Q: What is the target, and where does the binder sit?

A: It is the epsilon subunit of ATP synthase F1 from Vampirovibrio. The binder, an antibody Fv, sits against a surface of strands and loops with a helical region alongside. Every structure and binding outcome here is computed, not measured.

Q: The target sequence is: MLLKIVTPERVVVETEVESFVGKTIDGMIGIQSRHIPLVTPLTVGIMSYTQNGQKYPLAVMGGLLSTDGKQVTVLTDAAELSREIDSVRATRAKERAEAELRQLSDRREIAQAQESLARALTRLKLVNGKKG

The starting heavy and light chains, each numbered sequentially, are: VH: QVQLQQSGAELARPGASVKLSCKATGYNFKLYLIQWVKQRPGQGMEWIGAIVPLLDTTRYTQKFKGKATLTADKSSSTAFMQLRSLASEDSAVYYCARALSLSSSFGLSYWGQGTTLTVSS VL: QAVVTQESALTTSPGETVTLTCRSSTGAVEGLKYVNWVQEKPDHLFTGLIGGTSKRVPGVPARFSGSLIGDKAALTITGAQTEDEAIYFCALLYNTFWVFGGGTKLTVL

Folding the sequences together gives this model.
Amino acid sequence: MLLKIVTPERVVVETEVESFVGKTIDGMIGIQSRHIPLVTPLTVGIMSYTQNGQKYPLAVMGGLLSTDGKQVTVLTDAAELSREIDSVRATRAKERAEAELRQLSDRREIAQAQESLARALTRLKLVNGKKG
Amino acid sequence: QVQLQQSGAELARPGASVKLSCKATGYNFKLYLIQWVKQRPGQGMEWIGAIVPLLDTTRYTQKFKGKATLTADKSSSTAFMQLRSLASEDSAVYYCARALSLSSSFGLSYWGQGTTLTVSS
Amino acid sequence: QAVVTQESALTTSPGETVTLTCRSSTGAVEGLKYVNWVQEKPDHLFTGLIGGTSKRVPGVPARFSGSLIGDKAALTITGAQTEDEAIYFCALLYNTFWVFGGGTKLTVL
């Protein structure tokens, strides 16, 4: 099935895949060929697609997943493959968000800083990988 | 600046159809879900459904299946809602709305000004 | 059949902090994670205030904040102003469709 991952700036992924695994508020969801039609929100997290028996992780910063069983489309503000992540910049973004959280007493600003931290941690997790 | 400009007030007879429009400016129209809401005096707010313009994929609340048809014209950045077999209970103000961002793609943050539909015999 | 419940009316004074709540008939709102707050002023003027439970829409005054309190969603107005007199709706996302509360009429004396 065709996987298409699109941001306002670019098409991040457009390729044939065996499956896509996304993260929703209810947990992980797997999409394969002939999946029933579906439109669902996605949360921030590491998602993946399988191609030629190999699993390719990517960071997706929330968004929407739509499938008709022939194509899966992800619309998001940001999606990044591991080769695209600058670990120095991601570490600096994490440090900035943590510093902001230490200084904030206002509940409204804390929520924004927590989201910035979650995005940075997701990028770092993708780059560093998981040791099994 | 995100703007949703809706078509003007409509007067219709029972049994007719009407097509309401929602013209979007200030963003990449095809990527954002456009959602439609009905408000009747004293009846509160009802979510009708949504369309993904890039894909023409639609979702409807059960009550509005068969009543409403959502479409989008990407070249004019305009979403449409056709209401068929009009009856007095279809008299309402209809709004289109968009999310704040793609990350919260189902949100109801930017609203059109509303289109008043009056169905009278 | 999900029902979203809000206070029917609240009264406050300029400068006071007031909190509006939004409850789901299906359980804790925490599990839904998508709450929107919308303001209706006279003549059907709708303005989105809060999306994604806590994110202010650009241009919305900082006195408006969204949060989860216990099993409910909350909209807090810190230092209410006379112009905040309006009807406030919450909407909760159930799977892929929204259900609106009945609205809270806020009076600012």
């Amino acid at each position: 099935m065709l996987l298409k991952i699109v941001t306002p700036e670019r098409v991040v992924v457009e390729t044939e895949v065996e499956s896509f695994v996304g993260k929703t508020i209810d947990g992980m969801i797997g999409i394969q060929s002939r999946h029933i039609p579906l439109v669902t929100p996605l949360t921030v997290g590491i998602m993946s697609y399988t191609q030629n028996g190999q699993k390719y992780p990517l960071a997706v910063m929330g968004g929407l997943l739509s499938t008709d069983g022939k194509q899966v489309t992800v619309l998001t503000d940001a999606a990044e493959l591991s080769r695209e992540i600058d670990s120095v910049r991601a570490t600096r973004a994490k440090e900035r968000a943590e510093a902001e959280l230490r200084q904030l007493s206002d509940r409204r600003e804390i929520a924004q800083a927590q989201e910035s931290l979650a995005r940075a941690l997701t990028r770092l997790k993708l780059v560093n990988g998981k040791k099994g | 600046q995100v703007q949703l400009q809706q078509s003007g007030a409509e007067l219709a007879r029972p049994g007719a159809s009407v097509k309401l429009s929602c013209k979007a400016t200030g963003y990449n129209f095809k990527l954002y879900l456009i959602q439609w809401v009905k408000q009747r005096p004293g009846q509160g707010m009802e979510w009708i459904g949504a369309i993904v313009p890039l894909l023409d994929t639609t979702r409807y609340t059960q009550k509005f299946k068969g009543k409403a048809t959502l479409t989008a014209d990407k070249s004019s950045s305009t979403a449409f809602m056709q209401l068929r077999s009009l009856a007095s209970e279809d008299s309402a103000v209809y709004y289109c709305a968009r999310a704040l961002s793609l990350s919260s793609s189902f949100g109801l943050s930017y609203w059109g000004q509303g289109t008043t539909l009056t169905v009278s015999s | 059949q999900a029902v979203v419940t809000q206070e029917s009316a609240l009264t406050t004074s300029p400068g006071e902090t007031v909190t509006l709540t939004c409850r789901s008939s299906t359980g804790a709102v925490e599990g839904l994670k998508y709450v929107n707050w919308v303001q209706e002023k006279p003549d059907h003027l709708f303005t989105g205030l809060i999306g994604g439970t806590s994110k202010r829409v650009p241009g919305v005054p900082a006195r408006f904040s969204g949060s989860l309190i216990g099993d409910k969603a909350a909209l807090t107005i810190t230092g209410a102003q006379t112009e905040d007199e309006a009807i406030y709706f919450c909407a909760l996302l159930y799977n892929t469709f929204w259900v609106f509360g009945g609205g809270t009429k806020l009076t600012v004396l």

Is heavy-chain S101R likely to reinforce the interaction?

A: Yes, it is predicted to, and this variant becomes the incumbent. Ser101, in CDR-H3, only grazes target Asp77, while arginine grazes both Asp77 and Glu115. Heavy-chain Thr57 and Arg59 lose contact with target Val39, and heavy-chain Ser103 loses a hydrogen bond to the target Met61 backbone. A positive charge near acidic side chains may outweigh those losses.

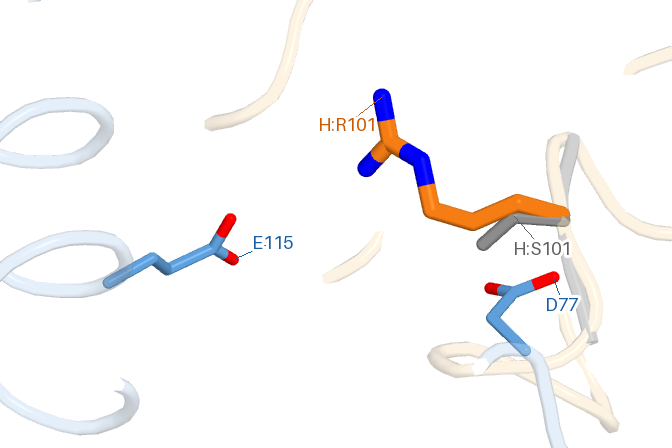
Heavy-chain S101R beside target Asp77 and Glu115, with the old side chain gray, the new one orange and target residues blue. Dashes in these pictures mark polar contacts in a single prediction; the discussion ignores those that don't recur across predictions.

Q: Is the antibody a worse binder than the incumbent after heavy-chain S103W?

A: Yes, it is predicted to bind far worse. Ser103, in CDR-H3, hydrogen-bonds to target Asp77 through both backbone and side chain. Tryptophan gives up those bonds to lie against target Gly62 and Glu115, and heavy-chain Ser105 loses its packing on target Gly63. The spot seems to suit a small polar residue.

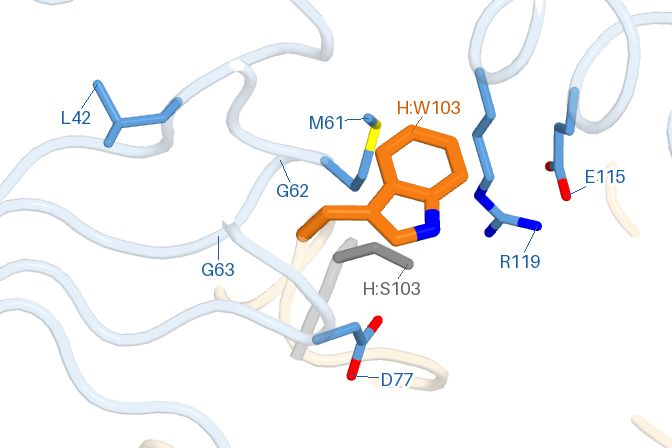
Heavy-chain S103W with target Gly62, Asp77 and Glu115.

Q: Does heavy-chain S103P weaken binding?

A: Yes, the predicted loss is large. No reliable bound arrangement emerges, so the new contacts are unknown. Proline has neither a hydroxyl nor a backbone NH to offer target Asp77, and it may also distort the loop.

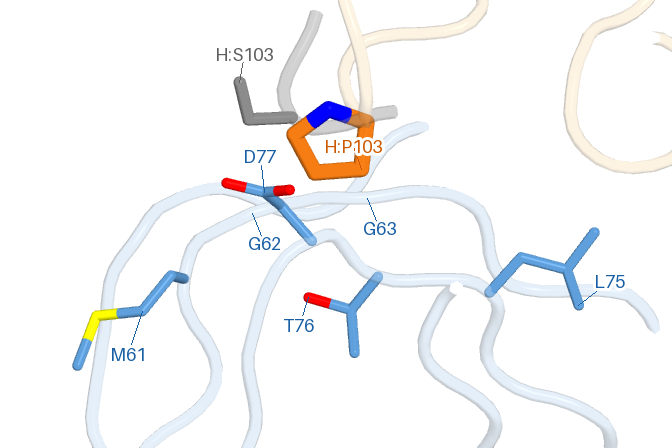
Heavy-chain S103P with target Met61, Gly63 and Asp77.

Q: Comment on whether heavy-chain L102H favours or disfavours binding.

A: It strongly disfavours binding in the prediction. Leu102, in CDR-H3, rests against target Pro8, Thr76 and Asp77, with a backbone hydrogen bond to Asp77. Histidine keeps all this, reaches target Leu75 and bonds to the Thr76 backbone. Elsewhere, CDR-H2 shifts toward target Val39 and Ser66, while heavy-chain contacts with target Pro8, Gly63 and Leu64 are lost. The contacts alone do not explain so large a drop; perhaps a polar ring fits poorly where an aliphatic group belongs.

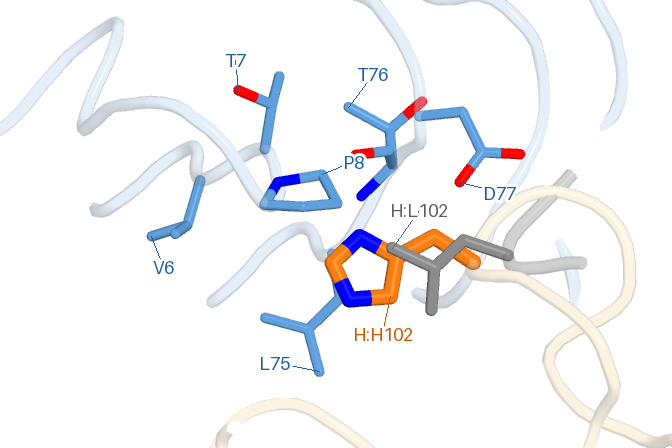
Heavy-chain L102H among target Pro8, Leu75, Thr76 and Asp77.

Q: True or false: the heavy-chain L102R variant binds less tightly than the incumbent.

A: True, it is expected to bind much less tightly. Its placement on the target is too uncertain to read contacts from. A long, charged side chain plausibly cannot replace leucine against target Pro8 and Thr76, even with Asp77 nearby.

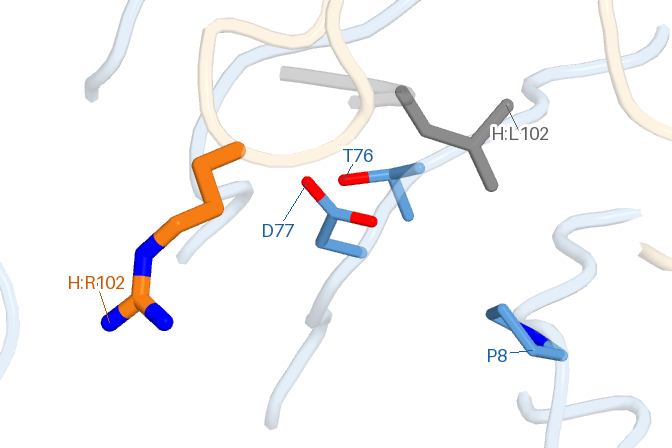
Heavy-chain L102R laid onto the earlier design's pose, with target Pro8, Thr76 and Asp77.

Q: How does heavy-chain L31F affect recognition of the target?

A: Predicted recognition is essentially the same, so the incumbent stays. Leu31, in CDR-H1, touches target Pro8. Phenylalanine also covers Val6, Thr7 and Leu75, and heavy-chain Leu54 reaches Leu75 too. However, heavy-chain Leu33 and Phe106 come away from target Leu64, and heavy-chain Ser103 loses its side-chain bond to target Asp77. Gains and losses may cancel.

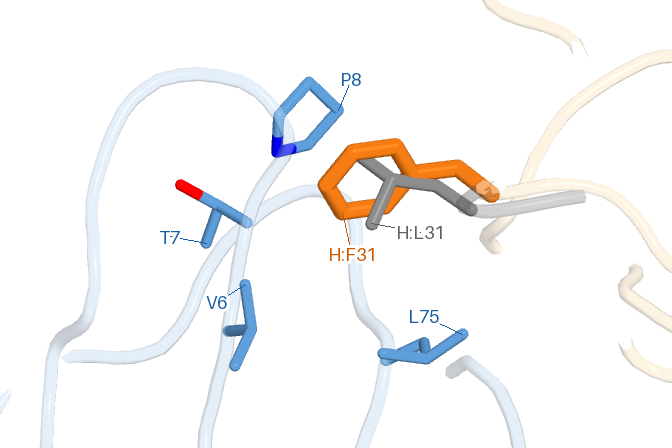
Heavy-chain L31F with target Val6, Thr7, Pro8 and Leu75.

Q: Is heavy-chain L55T likely to reinforce the interaction?

A: Yes, binding is predicted to improve, and the edit joins S101R in the incumbent. Leu55, in CDR-H2, leans on target Thr73. Threonine keeps that contact and adds a hydrogen bond to target Ser66, while heavy-chain Val52 and Thr57 gain packing on target Val39. A short hydroxyl-bearing residue appears to match this polar patch and may let the loop settle closer.

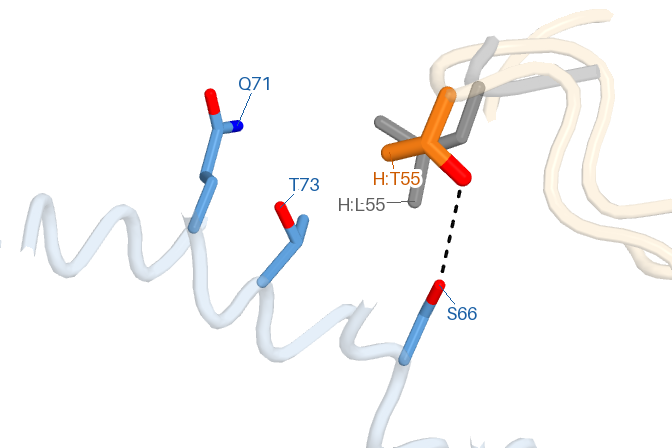
Heavy-chain L55T with target Ser66, Gln71 and Thr73.

Q: Does heavy-chain S105R make a worse binder than the incumbent?

A: Yes, a far worse one by prediction. Ser105, in CDR-H3, hydrogen-bonds to the backbone of target Gly63 and nestles against Gly63 and Leu64. Arginine loses all of that and contacts target Pro41 instead. It is probably too long for the space serine fills.

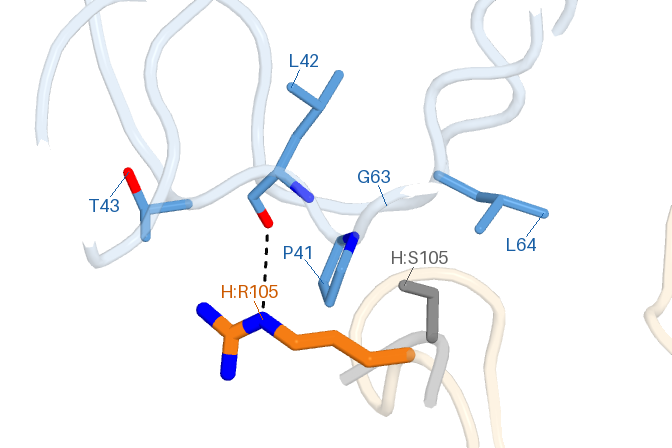
Heavy-chain S105R with target Pro41, Gly63 and Leu64.

Q: Does heavy-chain R101I weaken binding?

A: Yes, modelled binding weakens. Here both arginine and isoleucine merely brush target Asp77, and light-chain Tyr34 gains contact with target Pro41. Those contacts do not explain the decline, but losing a positive charge near the target's acidic residues could.

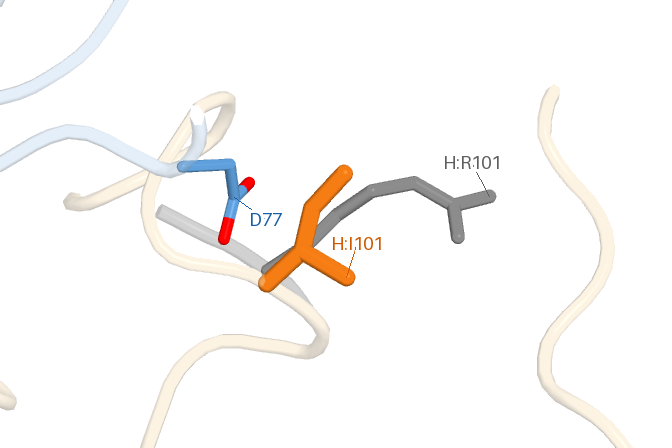
Heavy-chain R101I beside target Asp77.

Q: Does heavy-chain T57V favour or disfavour binding?

A: It favours binding in the prediction and is carried forward with S101R and L55T. Thr57, in CDR-H2, sits against target Val39 and hydrogen-bonds to target Ser66. Valine has a similar shape and keeps only the Val39 contact. A fully nonpolar group may suit that neighbour better, and the lost bond may matter little because heavy-chain Thr55 also partners Ser66.

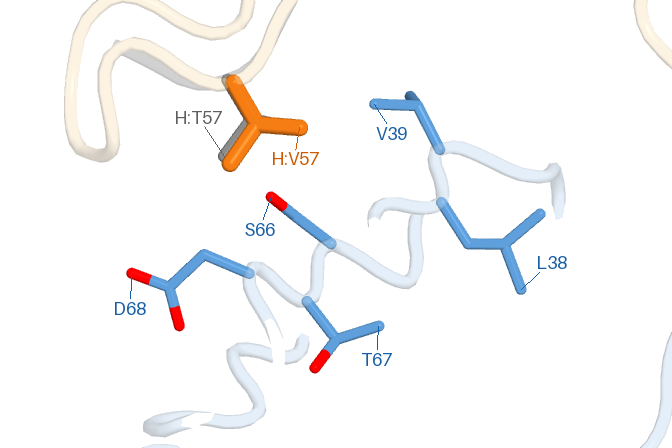
Heavy-chain T57V with target Leu38, Val39 and Ser66.

Q: True or false: the heavy-chain Y32W variant binds less tightly than the incumbent.

A: True, its computed binding is weaker. In CDR-H1, tyrosine and tryptophan alike only skim target Pro8. The larger ring gains no contact, and the interface offers no clear reason for the loss.

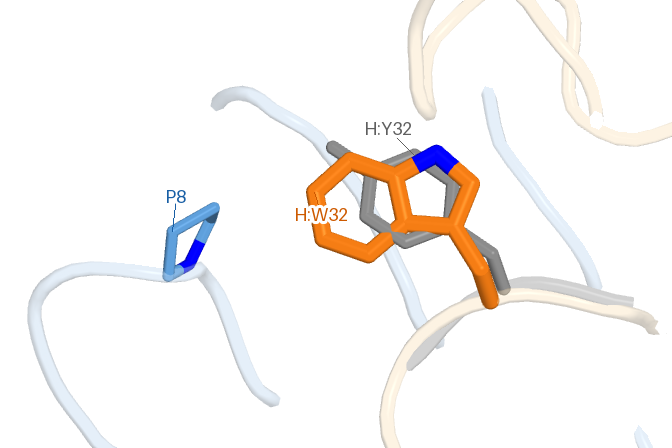
Heavy-chain Y32W near target Pro8.

Q: Could you help me understand how heavy-chain S105N affects recognition?

A: Recognition is predicted to suffer. Asparagine stays against target Leu64 but loses serine's hydrogen bond and packing with target Gly63. Heavy-chain Ser103 picks up a backbone-to-backbone bond with Gly63, apparently without making up the difference. As with arginine, the likely lesson is that serine's short reach matters here.

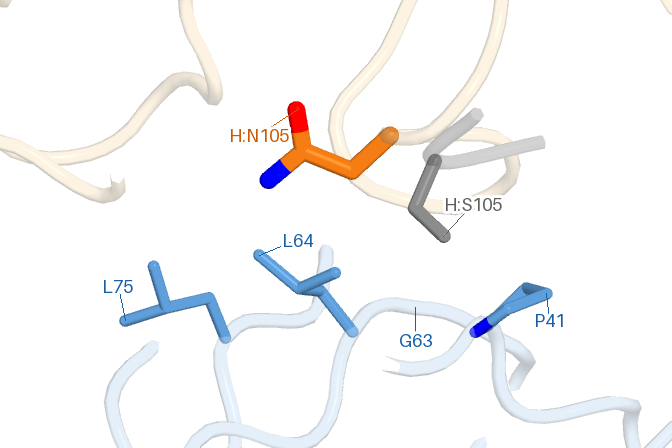
Heavy-chain S105N with target Gly63 and Leu64.

Q: Is heavy-chain L102I likely to reinforce the interaction?

A: No, predicted binding is about unchanged, and leucine stays. Isoleucine keeps target Pro8 and Thr76 and adds Leu75, but loses the packing and backbone bond with Asp77. Heavy-chain Ser103 gains contact with target Gly62 and a backbone bond with Gly63, and light-chain Lys33 reaches target Ile25. Set beside histidine and arginine, this suggests that aliphatic character matters more than the exact contacts.

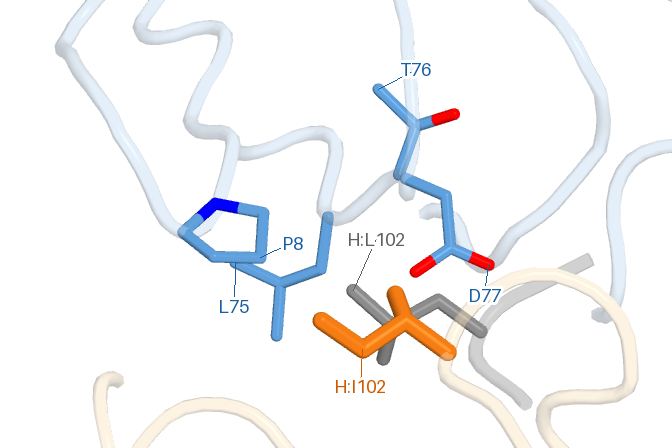
Heavy-chain L102I among target Pro8, Leu75, Thr76 and Asp77.

Q: Is the antibody a worse binder than the incumbent after heavy-chain R101G?

A: Yes, it is expected to bind worse. In the current incumbent, Arg101 forms a salt bridge with target Glu115. Glycine loses it and hardly reaches target Asp77, and heavy-chain Ser103 loses its side-chain bond to Asp77. Heavy-chain Val57 gains contact with target Asp68, and heavy-chain Leu102 a backbone bond with target Gly63. With serine, isoleucine and glycine each trailing arginine, charge is the likely advantage.

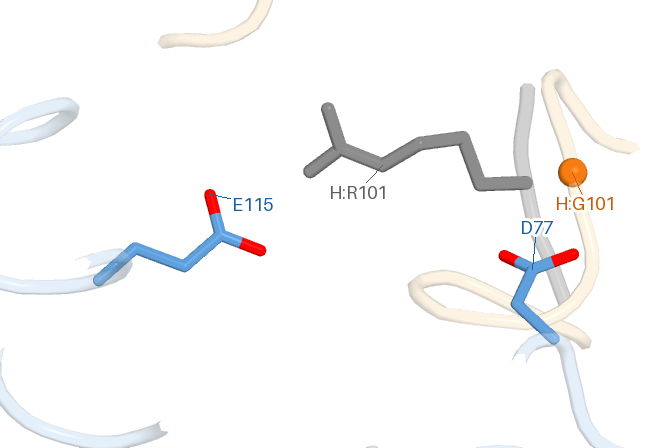
Heavy-chain R101G with target Asp77 and Glu115.

Q: Does heavy-chain S103L weaken binding?

A: Yes, severely, according to the prediction. Leucine keeps the backbone bond to target Asp77 but cannot make serine's side-chain bond, while light-chain Lys33 gains contact with target Ile25. The L31F variant loses that same bond with little predicted effect, so nonpolar bulk beside the aspartate probably contributes too.

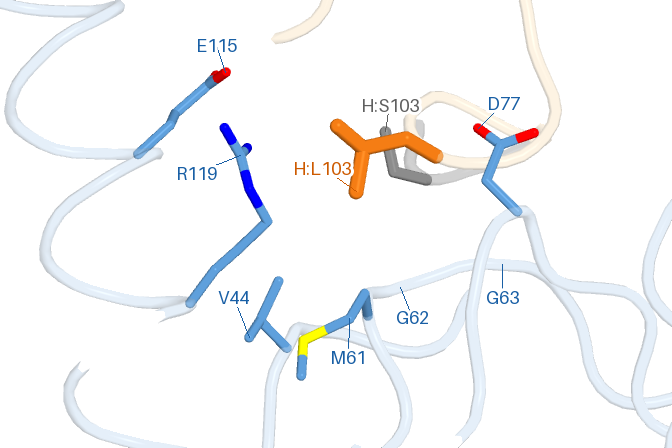
Heavy-chain S103L with target Gly62, Gly63, Asp77 and Glu115.

Q: Comment on whether light-chain Y34N favours or disfavours binding.

A: It is predicted to do neither, so the incumbent stands. Tyr34, in CDR-L1, rests on target Ile25, whereas asparagine makes no lasting contact. Light-chain Lys33 moves onto Ile25 and heavy-chain Val57 touches target Asp68. Either the tyrosine contributes little or these contacts compensate.

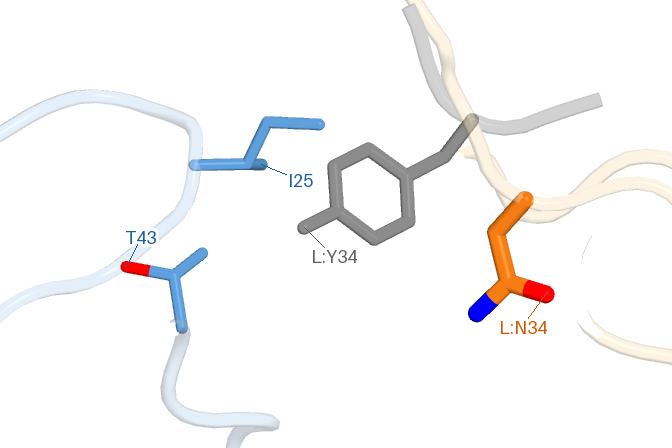
Light-chain Y34N with target Ile25 and Thr43.

Q: Which design comes out best overall?

A: The one carrying heavy-chain S101R, L55T and T57V. It has a confidently modelled interface and is predicted to bind far better than the start.

Its sequence is: VH: QVQLQQSGAELARPGASVKLSCKATGYNFKLYLIQWVKQRPGQGMEWIGAIVPLTDVTRYTQKFKGKATLTADKSSSTAFMQLRSLASEDSAVYYCARALRLSSSFGLSYWGQGTTLTVSS VL: QAVVTQESALTTSPGETVTLTCRSSTGAVEGLKYVNWVQEKPDHLFTGLIGGTSKRVPGVPARFSGSLIGDKAALTITGAQTEDEAIYFCALLYNTFWVFGGGTKLTVL

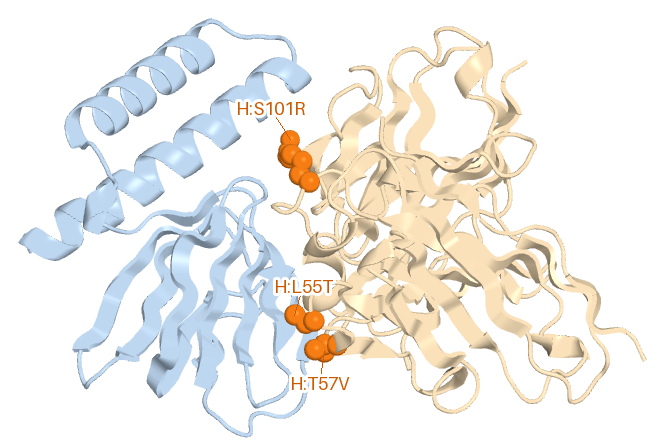
The whole final complex, with the target pale blue, the binder pale orange and side chains that differ from the start as orange spheres.

Q: What does this target want from a binder?

A: The predictions favour a closely fitted CDR-H3. That means arginine at heavy-chain 101 for target Glu115, leucine or isoleucine at 102 against target Pro8 and Thr76, and serines at 103 and 105 for target Asp77 and the Gly63 backbone. Heavy-chain Phe106 covers target Val39, Thr40, Pro41 and Leu64, though no variant tests it.

In CDR-H2, they favour small side chains matched to their neighbours: threonine at 55 for target Ser66, and valine at 57 for target Val39. Heavy-chain 31 tolerates phenylalanine, and light-chain 34 tolerates asparagine.

On the heavy chain, they argue against removing the charge at 101, histidine or arginine at 102, bulk or proline at 103, longer side chains at 105, and tryptophan at 32. Extra contacts alone do not reliably improve predicted binding.